# Substitutions in a minibinder against 2-dehydropantoate 2-reductase

A lysine on a helix of the target, 2-dehydropantoate 2-reductase from Bacillota, offered a positive charge close to a cluster of aromatic side chains. A 69-residue minibinder was modelled with a loop lying across both.

Target sequence: MKIAMIGSGAAGSVFACYLKKGGADLTLVDRYKAHMDKCASVGMTFVTPEGEELLTGFKTAATAENIGVQDVVILMVKATQTDSIMPTLNNCIGEDTVVVSLQNGLGNDDVLAKYVGKDRILYGFGTIGTELPEPAKCVSKPESGIIMHFGAAEKSPLTDKVGKALEECFCKGGCPTRFEADIRPFVWKKAISNSGYNTLSSLLRLKVGEFLDTEEGVELIKTVWAEGCAVCKAVTGVDLWQDMLEELPRLKTGFATYYPSMAQDVLINKRQTEIALLNGAIARYGAQYGVPTPVNSAFTQLISCIQKNYEKQYK

Starting binder: GDYNSMDFVSPESFEKMARLREIVENGEGSPEELEALADFAARQYSGFEIEASSPEDMRKAALDFMDRN

The two are predicted to dock like this:
Amino acid sequence: MKIAMIGSGAAGSVFACYLKKGGADLTLVDRYKAHMDKCASVGMTFVTPEGEELLTGFKTAATAENIGVQDVVILMVKATQTDSIMPTLNNCIGEDTVVVSLQNGLGNDDVLAKYVGKDRILYGFGTIGTELPEPAKCVSKPESGIIMHFGAAEKSPLTDKVGKALEECFCKGGCPTRFEADIRPFVWKKAISNSGYNTLSSLLRLKVGEFLDTEEGVELIKTVWAEGCAVCKAVTGVDLWQDMLEELPRLKTGFATYYPSMAQDVLINKRQTEIALLNGAIARYGAQYGVPTPVNSAFTQLISCIQKNYEKQYK
Amino acid sequence: GDYNSMDFVSPESFEKMARLREIVENGEGSPEELEALADFAARQYSGFEIEASSPEDMRKAALDFMDRN
């Protein structure tokens, strides 16, 4: 099974290493030439809690123009880049190619549906710490339990075959993975969780533990999450509220000193955020299903105003 | 090494990127610090956000990206 990994940063490199250990025929596509050249000529050093090993046999390219048609194309770029990247992949996407999104957010399947049939889309996420400390060396710091969850946008013989093959490949490579019959509750839980702490940390300019150390911060994240849970229940039939309450101790004990990825985008990189696929998506589904989301809507507007006006922000 | 994920940025990684932003905006820092931080930044941005054919090109592209924004 020929797999192209589109984006080979820290996360893409780690996932590629798991797939390579599982026996996949991998091509890495990334413009970071020093990394790509060393992966192709030397291989990639893969560091896990169990130890370190050198994996060889990666194909690499700067673009997808000349890599040939793939069985699977995996997107590991920010969700804000999907619309700019997908047109560049036409030469590697054939009629039987399955496209896999492992990006954050809600509605990545709908974005991909503009480019390929839903019967050829898998989407989901992984919960894993990743580093790329130098070219051709990546570090995996997996959380406990099932690391990867993905499922079909539309069930088909092709997505069933590829989904099962990817599940087996990741698992054989040492990454506990599940091809879900219904991926929606898993993606919704991840997105609801993000919609609280990503956005609050960005708006407040505080680490996760800092805003959660205030009664106001705890009350606000619960309010944001409660709206998302109400929308999720309307869309999927699943009530995630108890799961979200269990997120609080995880965030306070495990991530108190961290900034979320959106805070890095707002405070440091000063670039477009994933707000439209988080709080914005919750608000859009809420409107569609008749569920009010005033706080998610306000957060979406606030971040949108900020990201359109970075140069004007007071210093 | 730092723990980073698609959801969380380690304190060390965040501080390095914050320091680079400060240097870009204010022009402070040594050439050696700037080069090391720019190399680190090149690994933080997607290869599809910046294009480079060498470590030096990648560092320059990361600096140009950050300065532009």

All structures and outcomes were computed rather than measured, with each effect judged by comparing predicted interfaces.

At the start, binder D7 formed a salt bridge with that lysine, K190, while binder F8 lay among target Y197, L251, F255 and Y258. The binder's first helix met the target around I268, and its third placed F48 against target I6, V29, V77 and I85. Each step below was made on the template, meaning the best design up to that point.

## Step 1: R21→E and N69→Q

The verdict on R21→E with N69→Q was destabilizing for predicted binding. In the first helix, binder R21 had hydrogen-bonded to the backbone of target I268 and N269, and the binder's terminal N69 had touched target K270. Glutamate cannot donate such bonds, which may have mattered, but the variant could not be placed reliably. The template was kept.

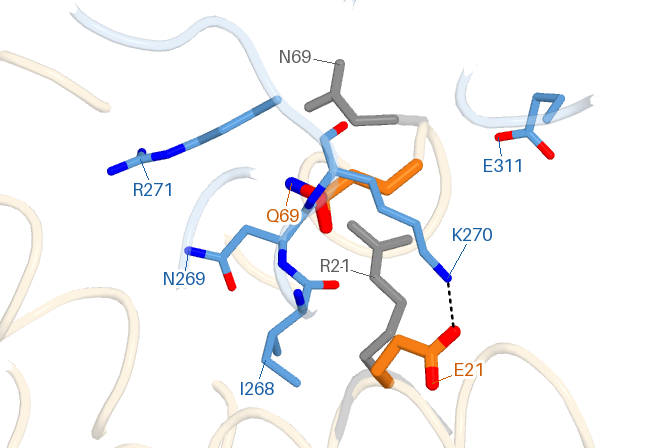
R21→E and N69→Q near target I268, N269 and K270, with old side chains gray, new ones orange and target residues blue. Here and below, any dashes link polar atoms that lie close in one sampled model; the description keeps to bonds found in a majority of the models.

## Step 2: S54→F and N69→Q

Once S54→F and N69→Q were made, the binder was predicted to grip the target more tightly than the template did. Binder loop residue S54 had lacked a stable partner, whereas F54 rested against target N269 and R271. Binder residue 69 moved from target K270 to Y32. An aromatic ring can lie along flat amide and guanidinium groups, a plausible source of the gain, though this step did not separate the substitutions. Both were carried forward.

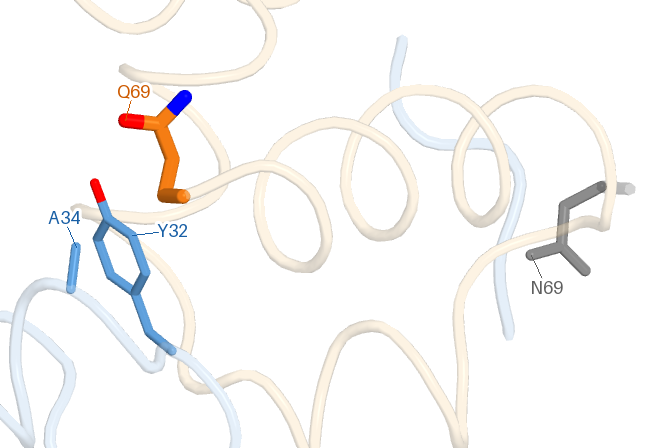
N69→Q near target Y32 and A34, with the old binder laid onto the new pose.

## Step 3: F14→I and F54→H

With F14→I and F54→H, predicted binding deteriorated sharply relative to the template. Binder F14, in the first helix, had covered target Y259, Q264, L267 and I268, and binder F54 had covered N269 and R271. Replacing both phenyl rings probably removed useful nonpolar surface, but the modelled placement was too uncertain to show how. Neither substitution was kept.

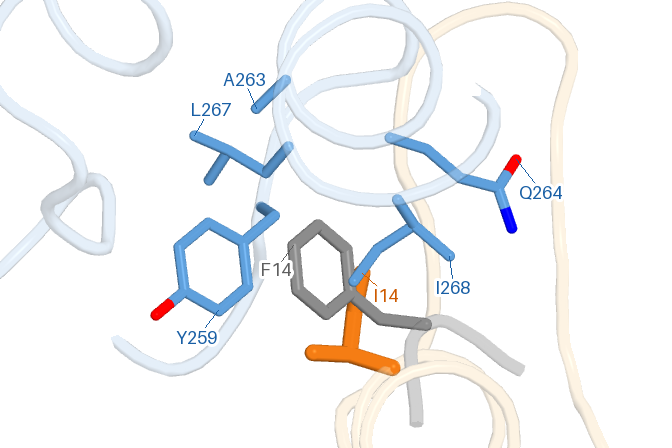
F14→I beside target Y259, Q264, L267 and I268.

## Step 4: R21→Y and F65→Y

For the binder carrying R21→Y and F65→Y, modelled association was disfavored relative to the template. Binder Y21 leaned on target I268 but lacked arginine's hydrogen bonds to the backbone. In the fourth helix, binder Y65 only grazed target Y32, which F65 had contacted more fully. Either loss could have been responsible, and the pair was dropped.

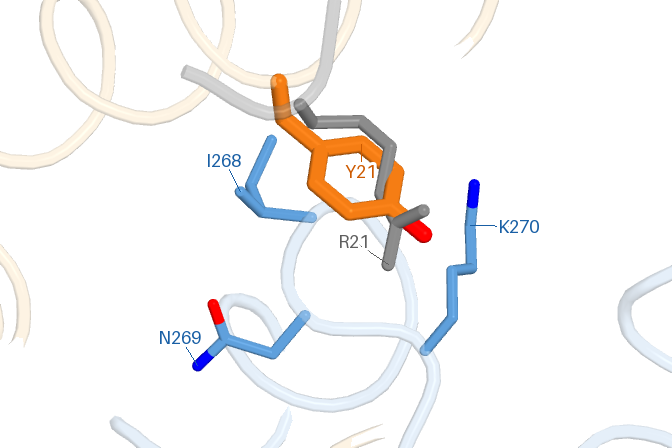
R21→Y beside target I268, N269 and K270.

## Step 5: A18→G and E49→F

The pair A18→G and E49→F was computed to destabilize binding. Glycine removed most of the contact between binder position 18 and target I268, and may have loosened the first helix. In the third helix, binder F49 gave up glutamate's salt bridge to target R271 and merely brushed K78, Q81 and Q264. An acid seemed better suited to these basic neighbors. The template stood.

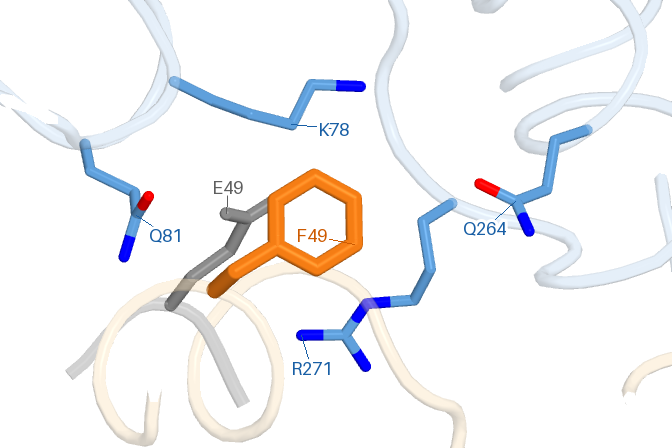
E49→F among target K78, Q81, Q264 and R271.

## Step 6: D67→E

After D67→E, the binder was expected to hold the target about as tightly as the template did. Binder D67, in the fourth helix, had formed a salt bridge with target R31, while the longer glutamate found no lasting partner. The bridge apparently added little, or new contacts elsewhere offset its loss. D67 was retained.

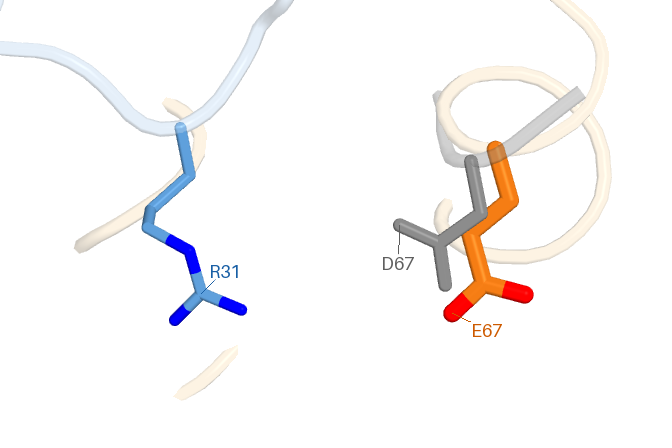
D67→E near target R31.

## Step 7: A52→L

With A52→L, predicted binding improved on the template. In the third helix, binder A52 had reached only target Q81, but leucine extended to S84 and I85 on a target helix. The larger nonpolar side chain probably covered surface that a methyl group had left open. L52 joined the template.

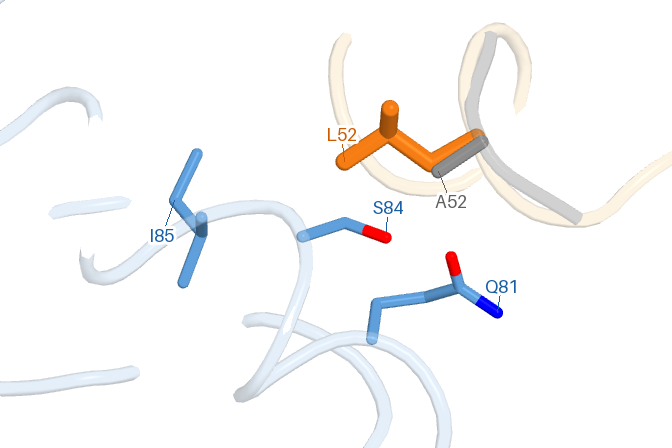
A52→L beside target Q81, S84 and I85.

## Step 8: P11→E and A62→I

For the binder carrying P11→E and A62→I, computed association was favored over the template. At the start of the first helix, binder P11 had touched target Y258, and E11 instead formed a salt bridge with target K207. Binder position 62, in the fourth helix, had no persistent target contact before or after. The charge pair was the more visible explanation, although isoleucine might have helped within the binder's own fold. Both were carried forward.

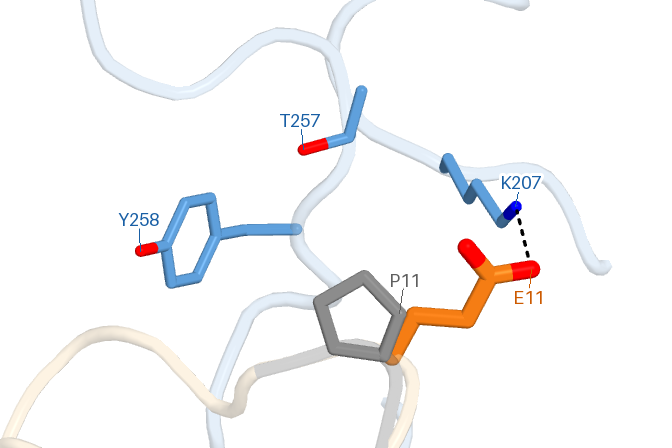
P11→E near target K207, T257 and Y258.

## Step 9: S46→Y and E49→Y

The verdict on S46→Y with E49→Y was strongly destabilizing for predicted binding. Binder loop residue 46 moved from target G7 to M76, V77 and K78. Binder Y49 lost the salt bridge to target R271, hydrogen-bonded to T88 and lay against I6, V29 and I85, the patch that binder F48 used in the template. The bulky rings seemed to rearrange an existing fit more than add to it, and both were discarded.

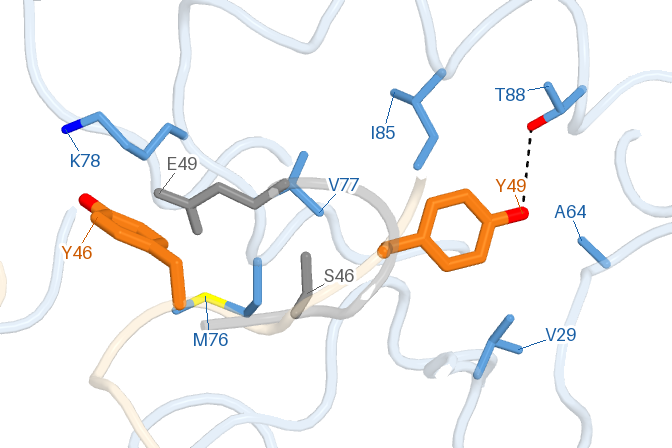
S46→Y and E49→Y near target V29, M76, K78, I85 and T88, with the old binder laid onto the new pose.

## Step 10: R43→L and D67→E

Once R43→L and D67→E were made, the predicted grip was about as tight as the template's. In the second helix, binder R43 had hydrogen-bonded to the backbone of target L132 and P133. Leucine instead nestled among target Y32, H35, L132, E134 and P135 and made a backbone hydrogen bond with A10, perhaps an even trade. Binder E67 again lost the bridge to target R31. The template was unchanged.

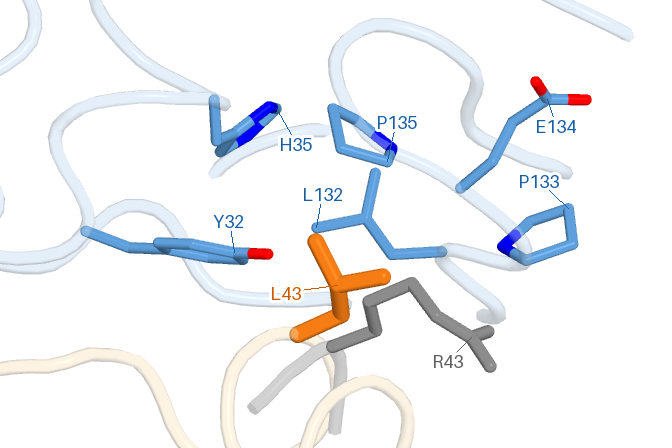
R43→L among target Y32, H35 and L132 through P135.

## Step 11: N4→D and F8→Q

With N4→D and F8→Q, modelled binding deteriorated relative to the template. In the binder's opening loop, D4 kept the backbone pairing with target T130. Binder Q8 hydrogen-bonded to target Y258 and still touched F255, but no longer reached Y197, V208 or L251. A polar amide was probably a poor match for this hydrophobic pocket, though D4 may have contributed. Neither was kept.

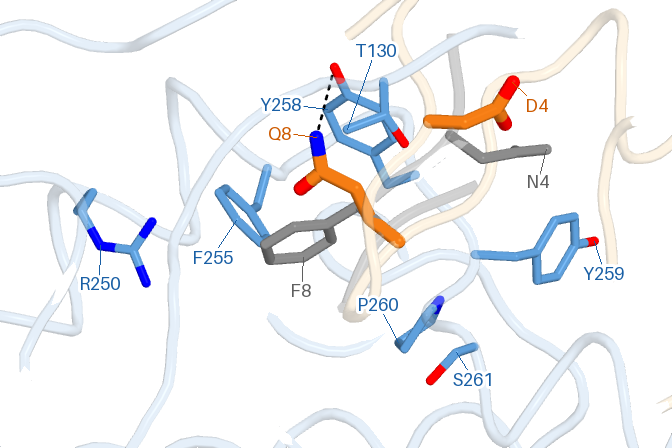
N4→D and F8→Q near target T130, F255 and Y258.

## Step 12: F14→P and A18→I

For the binder carrying F14→P and A18→I, predicted association was heavily disfavored relative to the template. Binder I18 still met target I268, but P14 only skimmed target Q264 and I268. The binder shifted, and its N4 lost the backbone pairing with target T130. Proline removed the aromatic ring and may also have distorted the first helix. The pair was dropped.

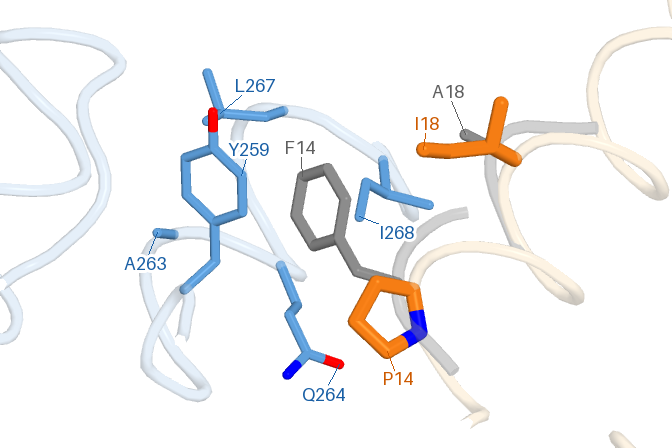
F14→P and A18→I beside target Y259, Q264, L267 and I268.

## Step 13: F54→H

On its own, F54→H was computed to be strongly destabilizing for binding. Histidine did not maintain the contacts with target N269 and R271. Nearby, binder Y45 lost its hydrogen bond to target Q264, and binder F48 lost touch with target I6. The larger, less polar phenyl ring therefore seemed to help seat this whole stretch of the binder. F54 stayed.

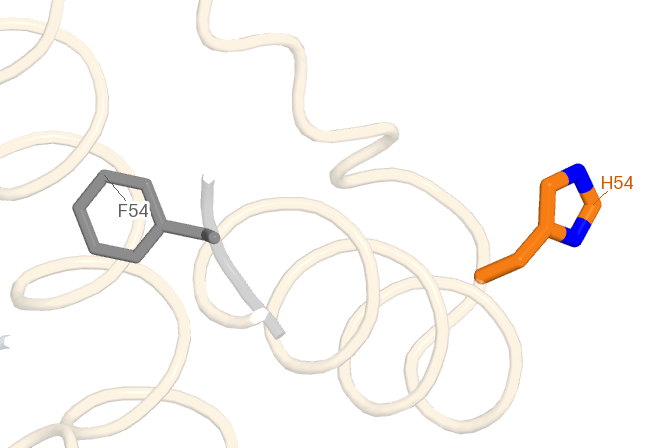
F54→H, with the old binder laid onto the new pose.

## Step 14: F14→V and Q69→Y

After F14→V and Q69→Y, the binder was expected to hold the target more loosely than the template did. Binder V14 retained target Y259 and I268 but fell short of Q264 and L267. Binder residue 69 exchanged contact with target Y32 for a backbone hydrogen bond with A34. Valine's short reach was a likely cause, though it was not tested alone. The template stood.

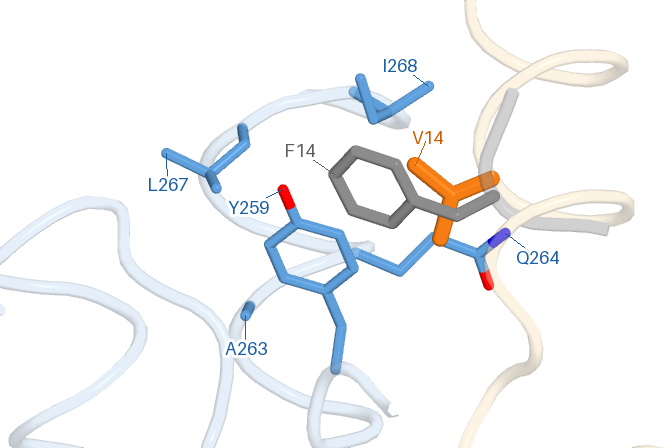
F14→V beside target Y259, Q264, L267 and I268.

## Step 15: F54→S and K60→E

With F54→S and K60→E, computed binding fell far below that of the template. Binder S54 let go of target N269 and R271, and binder F48 lost target I6 and V77. Binder position 60, in the fourth helix, had no stable target partner with either charge, so the missing ring was the likelier cause. Neither substitution was kept.

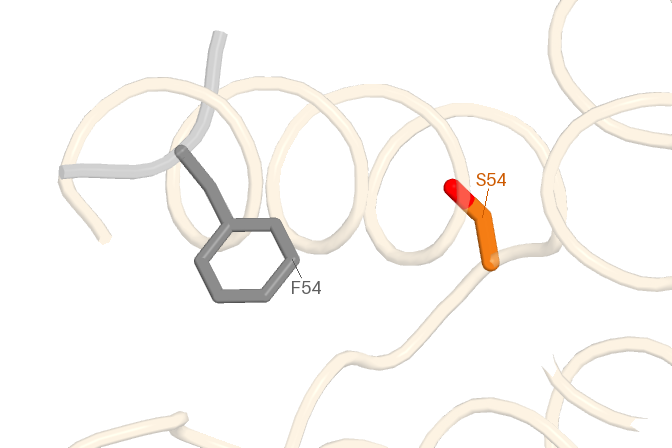
F54→S, with the old binder laid onto the new pose.

## Step 16: N4→V and F54→S

For the binder carrying N4→V and F54→S, modelled association was strongly disfavored relative to the template. Binder V4 preserved the hydrogen bonds to target T130, which used the binder's backbone. Binder S54 again lacked a partner, and F48 came away from target I6, V29 and D30. This recurring disturbance suggested that F54 supported the fit of F48. The template was retained.

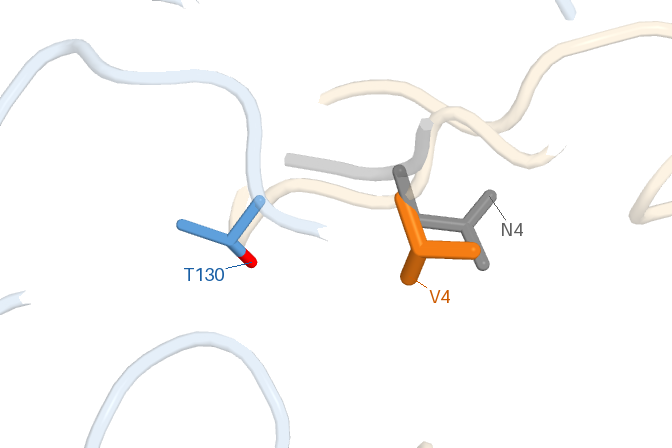
N4→V beside target T130.

## Step 17: F8→L and P55→L

The verdict on F8→L with P55→L was strongly destabilizing for predicted binding. Binder L8 kept target Y197, F255 and Y258 but missed V208 and L251, and binder M6 and D7 lost hydrogen bonds to target S261 and N104, respectively. Binder loop residue 55 touched target K270 either way. Leucine may have underfilled the pocket at position 8, or losing proline may have relaxed the loop bearing F54. Both were discarded.

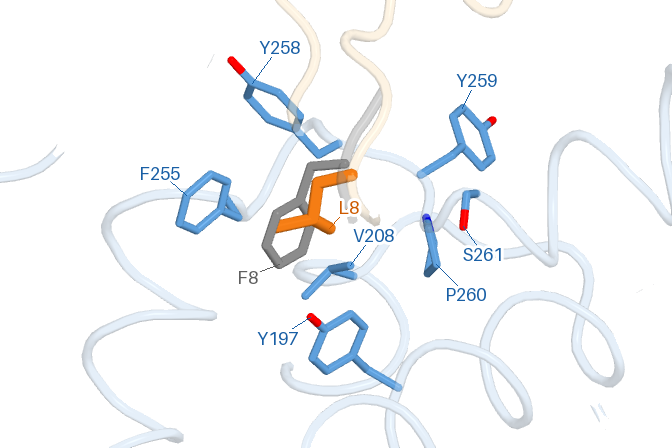
F8→L among target Y197, V208, F255 and Y258.

## The design with P11→E, A52→L, S54→F, A62→I and N69→Q

The best design overall came from step 8, and its predicted binding was far better than that of the starting binder.

Final binder: GDYNSMDFVSEESFEKMARLREIVENGEGSPEELEALADFAARQYSGFEIELSFPEDMRKAILDFMDRQ

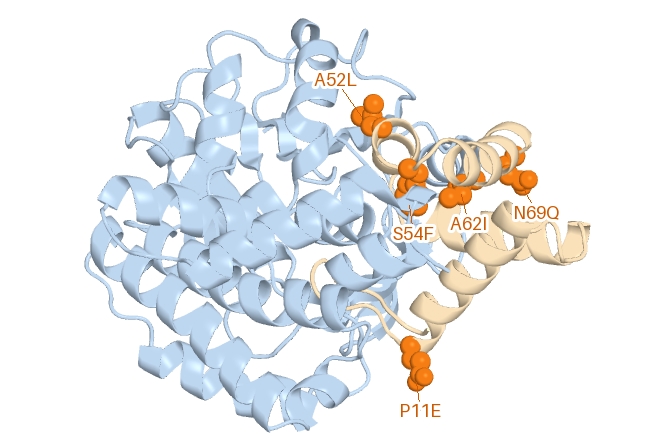
The final complex, with the target pale blue, the binder pale orange and side chains that differ from the start as orange spheres.

## What the predictions favored

The predictions favored phenylalanine at binder position 54, against target N269 and R271, and leucine at 52, against target Q81 and S84. Single substitutions supported both. Paired substitutions pointed less directly to phenylalanine at binder position 8, in the pocket around target Y197 and F255, and at 14, over target Y259 and L267.

Around these nonpolar contacts, the favored design placed binder E11 by target K207, binder E49 by target R271, and binder R21 by the backbone of target I268 and N269. Binder D7 and F48 contacted the target in both the starting and final designs, but were never varied. Substitutions at binder positions 43 and 67 made little difference.

The predictions argued against smaller or more polar side chains at binder positions 8, 14 and 54. They also disfavored variants with glycine or proline inside the first helix, aromatic rings in place of E49, or a replacement for R21, although each of those changes came with a second substitution.